# A nanobody against a halobacterial EthD family reductase

The target was an EthD family reductase from Halobacteria, possibly a single domain of that protein. Its site combined a helical face with neighbouring strands.

Target sequence: MTKLAITLRRREGTSFEEFREYYREEHAPLAADLPGLERYAVSFPSDPESASYDALAELYFPDGETMAAAFDSDLGREVTTDAETFADMDAAERVVLEEDVVVD

Starting nanobody: QVQLQESGGGLVQAGGSLRLSCTTSGHNSYFYGISWFRQAPGEEREFVGAIRGEDGITDYADSVEGRFTISRDNAKNTFYLQMNSLKTEDTAVYYCARDRILSDDYRDPSAMDVWGQGTQVTVSS

The target's helices presented M67, A68, F71, D72, T80, E84 and M89, and its strands L4 and R94 to V96. The nanobody met them with its three binding loops, CDR1, CDR2 and CDR3.

All structures and outcomes here were computed, not measured in an assay. At each step, a script made replacements in the current lead, the best nanobody so far, and the variant was ranked against it.

## The loops around target F71 and R94

Step 1 combined G26Y in CDR1 with G53R in CDR2. Binder G26 had grazed target D72 and R77, while the G53 backbone hydrogen-bonded to target R94. In summary, the prediction was a setback, and the starting design remained the lead. The variant could not be placed reliably on the target. Large side chains may have crowded a spot suited to glycine, though either replacement could have been responsible.

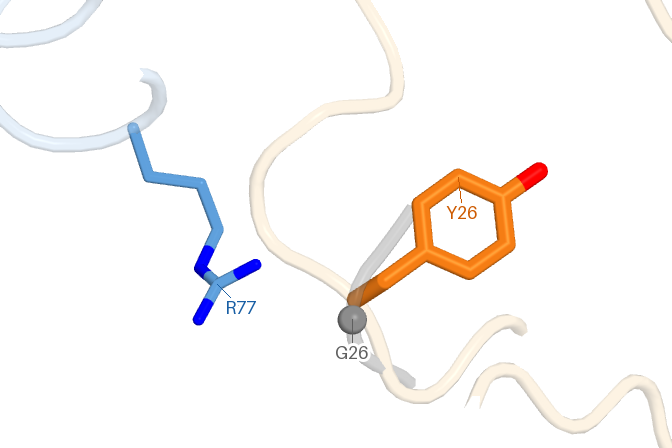
G26Y is shown on the lead's pose near target R77, with the old residue gray, the new one orange and target residues blue. These views use one predicted model apiece and draw its polar contacts as dashes; some don't hold up in repeat predictions, and the text doesn't count them.

Step 2 made I101F and S110A in CDR3. Binder I101 had rested against target M67, A68 and F71, whereas S110 had no lasting contact. The pair produced tighter predicted binding and became the current lead. F101 kept those partners and also reached target V96. The larger ring plausibly filled this hydrophobic patch better, although A110, still without steady contact, was not tested separately.

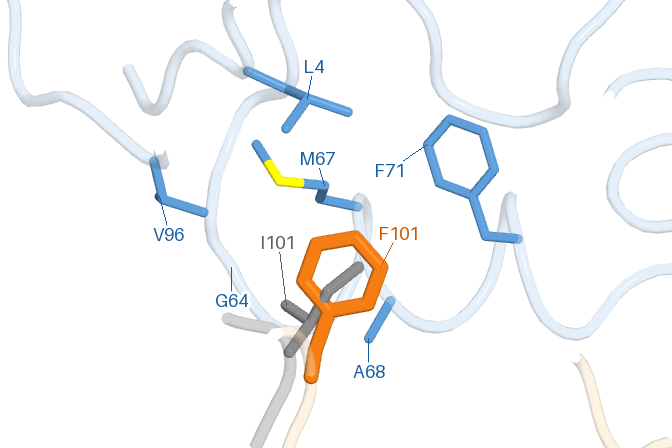
I101F is shown among target L4, M67, A68, F71 and V96.

Step 3 paired G26S with E54P. Binder G26 had brushed target R77, and E54 lay against target R94, forming a salt bridge. These replacements made the nanobody bind far worse in the model and were dropped. No dependable structure emerged. Proline removes the negative charge and restricts the backbone, which may have disturbed CDR2 beside target R94.

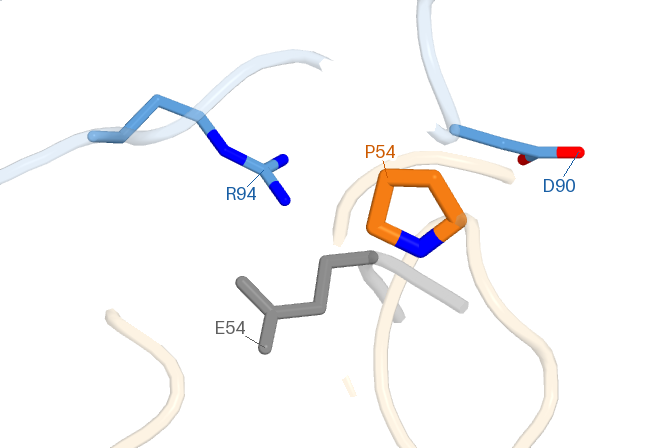
E54P is shown on the lead's pose beside target D90 and R94.

Step 4 introduced N28S, Y30K and E54G. Binder N28 had hydrogen-bonded to the backbone of target F71, Y30 had leaned on target T80, M89 and R94, and E54 had paired with that arginine. Per the model, the trio probably lowered affinity greatly, so the lead stood. With no trustworthy placement, one can only infer that giving up side chains that held both the helices and the strand cost too much.

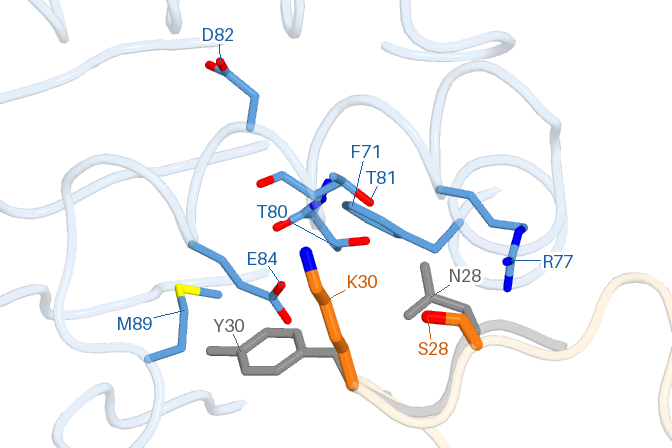
Y30K and N28S are shown on the lead's pose near target F71, T80, E84 and M89.

Step 5 joined N28H to the reversal F101I. Binder N28 had bonded to the target's F71 backbone, and F101 had covered target M67, A68, F71 and V96. Applied together, they yielded a far looser predicted binder, which was set aside. Its position was uncertain. Isoleucine had supported a defined interface in the starting design, so the bulkier histidine may have added to the cost of losing phenylalanine.

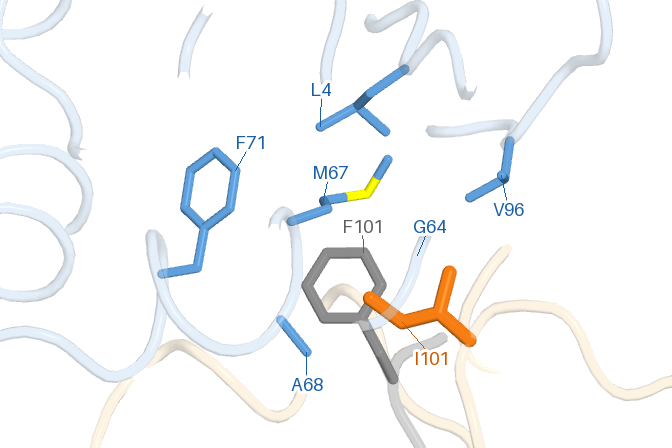
F101I is shown with target M67, A68, F71 and V96.

Step 6 modified CDR1 through N28L and Y30L. Binder N28 had supplied the hydrogen bond to target F71, and Y30 had contacted target T80, M89 and R94. Computed affinity fell steeply, and the lead was kept. The model settled on no clear arrangement. Leucine offers neither an amide nor an aromatic ring, suggesting that hydrophobicity alone was insufficient at one or both positions.

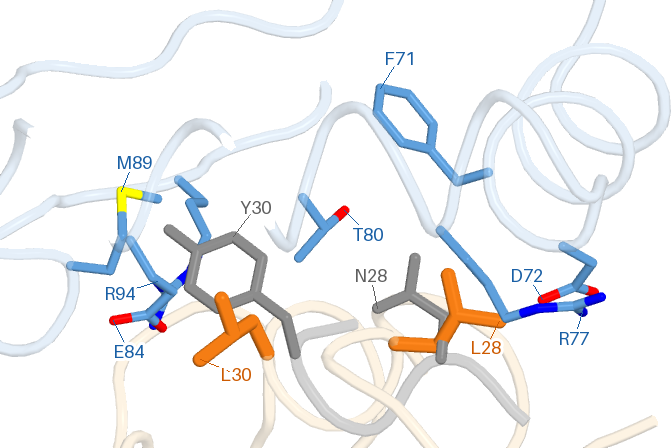
Y30L and N28L are shown with target F71, T80, E84, M89 and R94.

## The strand backbone and the helical face

Step 7 made H27L and E54Q. Binder H27 had only skimmed target R77, while E54 held its salt bridge to target R94. The predicted result was an improvement, and both were carried forward.

Binder L27 remained peripheral, but Q54 formed a backbone-to-backbone hydrogen bond with target R94, which the binder's G53 backbone also engaged. Binder N28 gained contact with target R77 and a bond to the target's G76 backbone, while the salt bridge from binder R98 to target D72 disappeared. A small shift favoring hydrogen bonds may have outweighed the lost charge pairs.

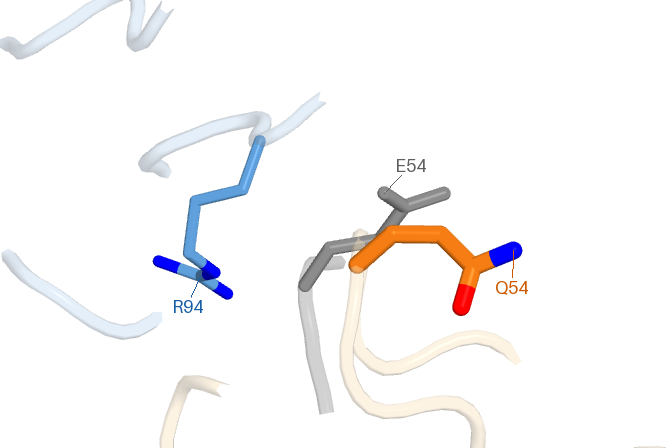
E54Q is shown beside target R94, with the previous binder laid onto the new pose.

Step 8 replaced aromatic residues with F31L, Y32N and F101R. Binder F31 had touched target I6, F71 and R94, Y32 had hydrogen-bonded to target D72, and F101 had covered target M67, A68 and F71. What this produced was much weaker modelled binding, and the variant was discarded. No reliable complex was obtained. Losing the rings while putting a charge at a hydrophobic patch probably undermined the packing.

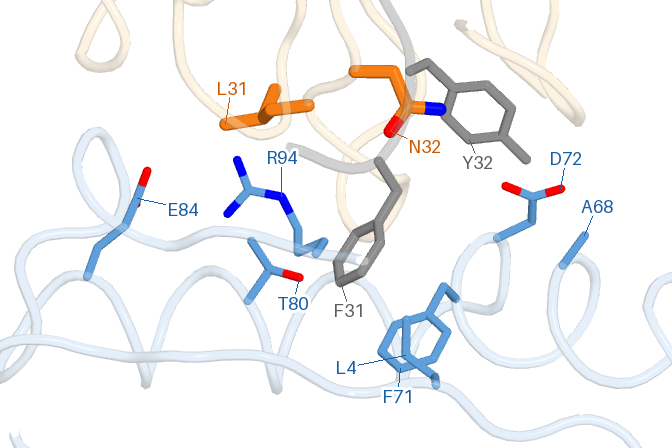
F31L and Y32N are shown on the lead's pose near target A68, F71, D72 and R94.

Step 9 combined G26P with the reversal L27H. Both binder positions had made only glancing contact with target R77. The pair made the nanobody bind better in the prediction, giving a new lead. The new residues stayed marginal, and binder Q54 gained a hydrogen bond to the target's R94 backbone. However, binder N28 and F31 lost packing against target R77 and I6, respectively, and binder Y30 lost its backbone bond to target R94. These contacts did not clearly explain the gain.

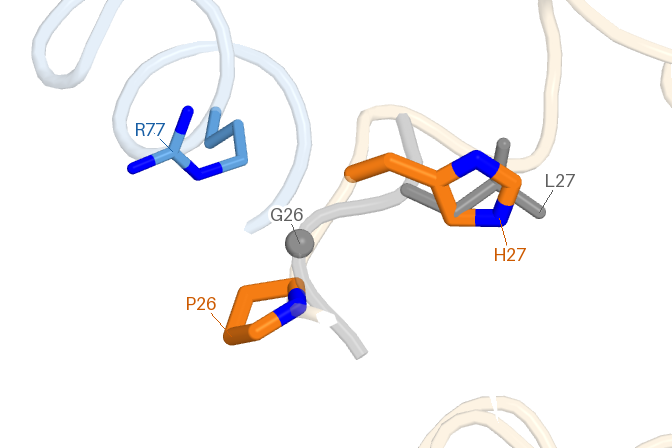
G26P and L27H are shown next to target R77.

## Around target D72, E84 and D90

Step 10 introduced Y30K and Q54R. Binder Y30 had lain across target T80, E84, M89 and R94, hydrogen-bonding to the glutamate, and Q54 had bonded with target R94. According to the model, affinity probably dropped sharply, so neither was kept. The bound geometry was unresolved. Both new side chains were positive, and repulsion from target R94 could have outweighed any attraction to nearby acids.

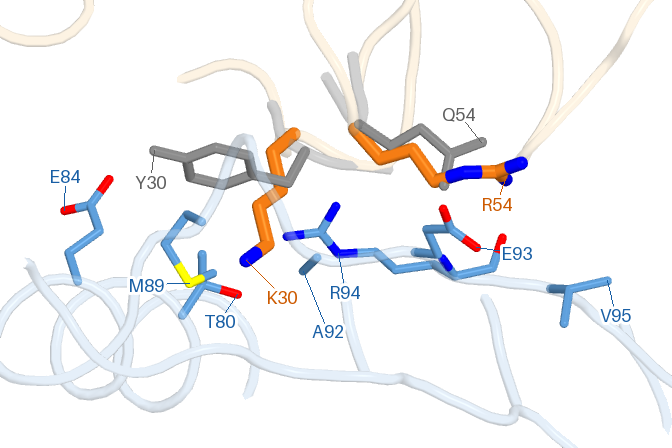
Y30K and Q54R are shown on the lead's pose near target T80, E84, M89 and R94.

Step 11 made Q54E and D55R in CDR2. Binder Q54 had hydrogen-bonded with target R94, and D55 had grazed target D90. The replacements yielded a looser predicted binder, leaving the lead unchanged. E54 touched target D90 and regained the salt bridge to target R94, while R55 scarcely reached that aspartate. Binder R98 paired with target D72 again, but binder N28 lost its bond to target G76. As in step 7, salt bridges seemed a poor exchange for backbone hydrogen bonds.

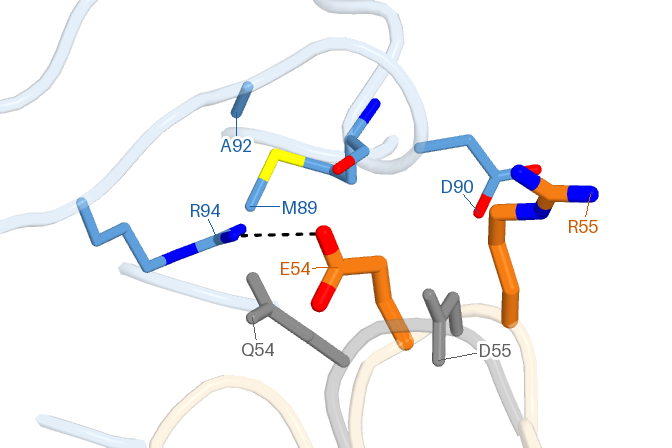
Q54E and D55R are shown near target D90 and R94, with the previous binder laid onto the new pose.

Step 12 altered the binder through Y30R and F101Y. Y30 had contacted target T80, E84, M89 and R94, and F101 target M67, A68 and F71. Expected affinity fell a long way, and the lead stayed. Without a credible pose the cause remained open: arginine may have been repelled by target R94, or tyrosine's hydroxyl may have been costly to bury.

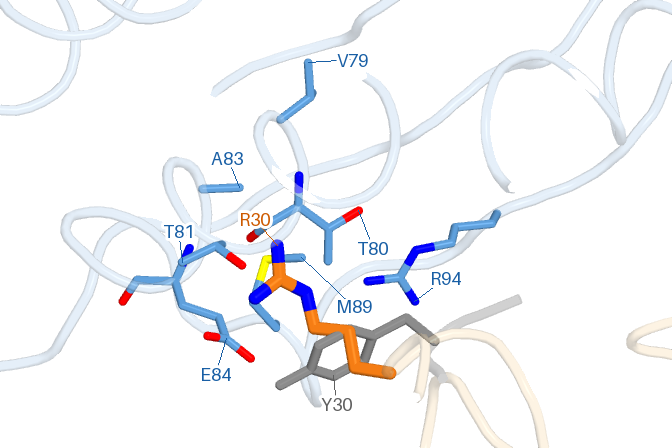
Y30R is shown on the lead's pose among target T80, E84, M89 and R94.

Step 13 paired Y32H with Q54T. Binder Y32 had pressed against target D72 and hydrogen-bonded to it, while Q54 engaged target R94 through both backbone and side chain. The computed outcome was a setback, and neither was retained. H32 hardly reached target D72, and T54 kept only the bond from its own backbone. Binder R98 regained target D72, while binder N28 lost target G76. The shorter side chains probably lacked the necessary reach.

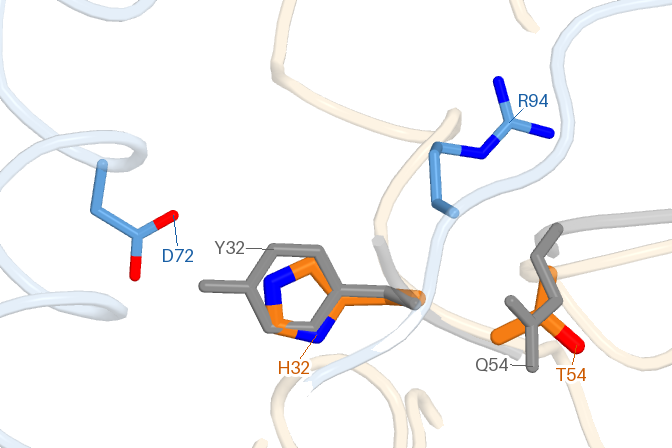
Q54T and Y32H are shown with target D72 and R94, with the previous binder laid onto the new pose.

## The loop flanks and the strand surface

Step 14 combined the reversal P26G with G33T and I57S. Binder P26 had brushed target R77, and neither G33 nor I57 had touched the target consistently. The trio produced much tighter predicted binding and became the current lead.

G26 skimmed target D72 and R77, while T33 and S57 still made no stable contact. Elsewhere, binder N28 gained packing against target F71 and a backbone hydrogen bond to target D72. Binder R98 recovered its salt bridge to that aspartate, although binder Y30 lost contact with target T80. The benefit may have come indirectly through loop shape, and no single replacement could be credited.

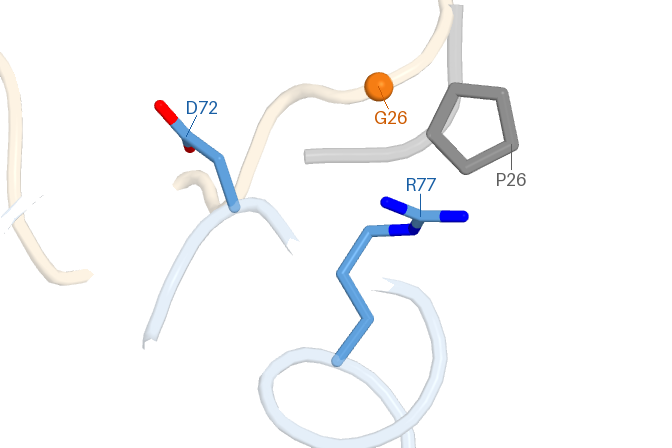
P26G is shown near target D72 and R77, with the previous binder laid onto the new pose.

Step 15 made Y32K, D55N and L102I. Binder Y32 had bonded to target D72, D55 had lightly touched target D90, and L102 had rested on target R94 and V96. The changes made the nanobody bind far worse in the model and were rejected. No convincing pose resulted. Lysine's charge may have been no substitute for tyrosine's shape, or isoleucine's different branching may have fitted the strand poorly.

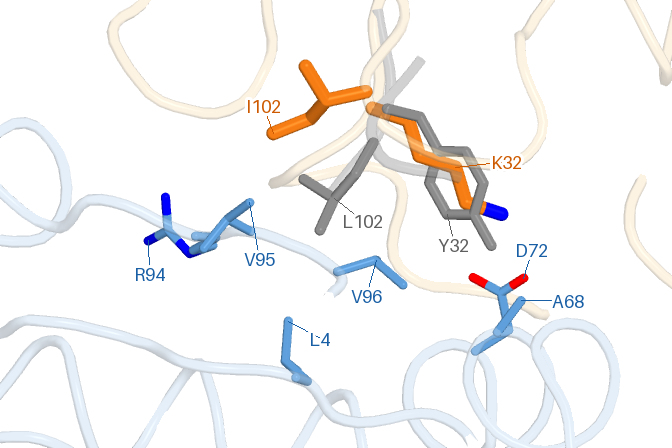
L102I and Y32K are shown on the lead's pose near target D72, R94 and V96.

Step 16 introduced D55L and L102F. Binder D55 had sat at the fringe of target D90, and L102 against target R94 and V96. Per the model, the pair probably reduced affinity greatly, and the lead was retained. L55 reached target A91, F102 added target L4 and V95, and binder Y30 gained contacts with target T80 and R94. However, binder F101 lost target F71 and V96, and binder Q54 lost its backbone bond to target R94. The added ring may have displaced its neighbour from the hydrophobic patch.

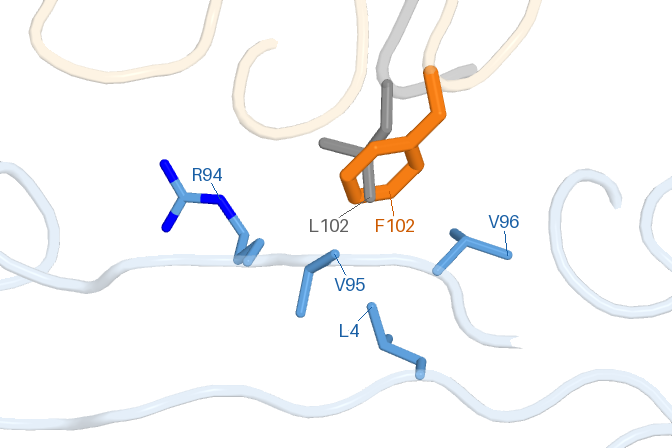
L102F is shown with target L4, R94, V95 and V96.

## The whole interface

The best design came from step 14 and ranked far above the start in predicted binding. It carried G33T, E54Q, I57S, I101F and S110A. Its confidently modelled interface also included a salt bridge from binder framework residue R72 to target D90.

Final nanobody: QVQLQESGGGLVQAGGSLRLSCTTSGHNSYFYTISWFRQAPGEEREFVGAIRGQDGSTDYADSVEGRFTISRDNAKNTFYLQMNSLKTEDTAVYYCARDRFLSDDYRDPAAMDVWGQGTQVTVSS

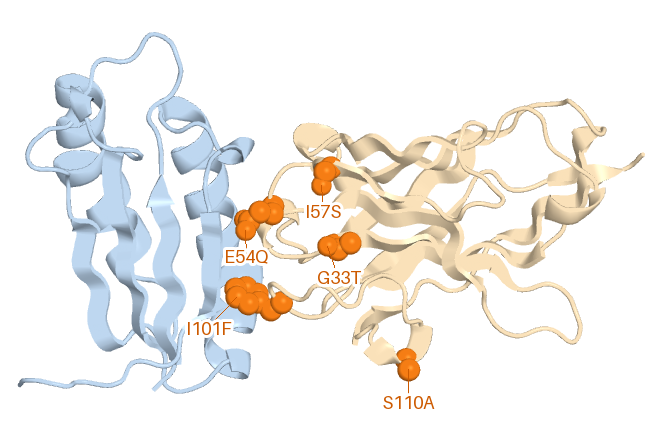
The final complex is shown with the target pale blue, the binder pale orange and side chains differing from the start as orange spheres.

Because replacements always came in groups, the preferences at individual positions remained inferences. In CDR1, the predictions favored a small amide at N28 to bond with the target backbone at F71 and G76. They also favored aromatic rings at binder Y30, F31 and Y32, facing target E84 and M89, F71, and D72, respectively.

In CDR2, they favored neutral Q54, hydrogen-bonding with target R94. In CDR3, they favored F101 on the target's M67, A68, F71 and V96 patch, a moderately sized L102 beside it, and R98 within reach of target D72.

The predictions argued against positive charges at binder positions 30, 53 and 54 near target R94, against removing the aromatic rings or the N28 amide, and against extra bulk at binder position 102.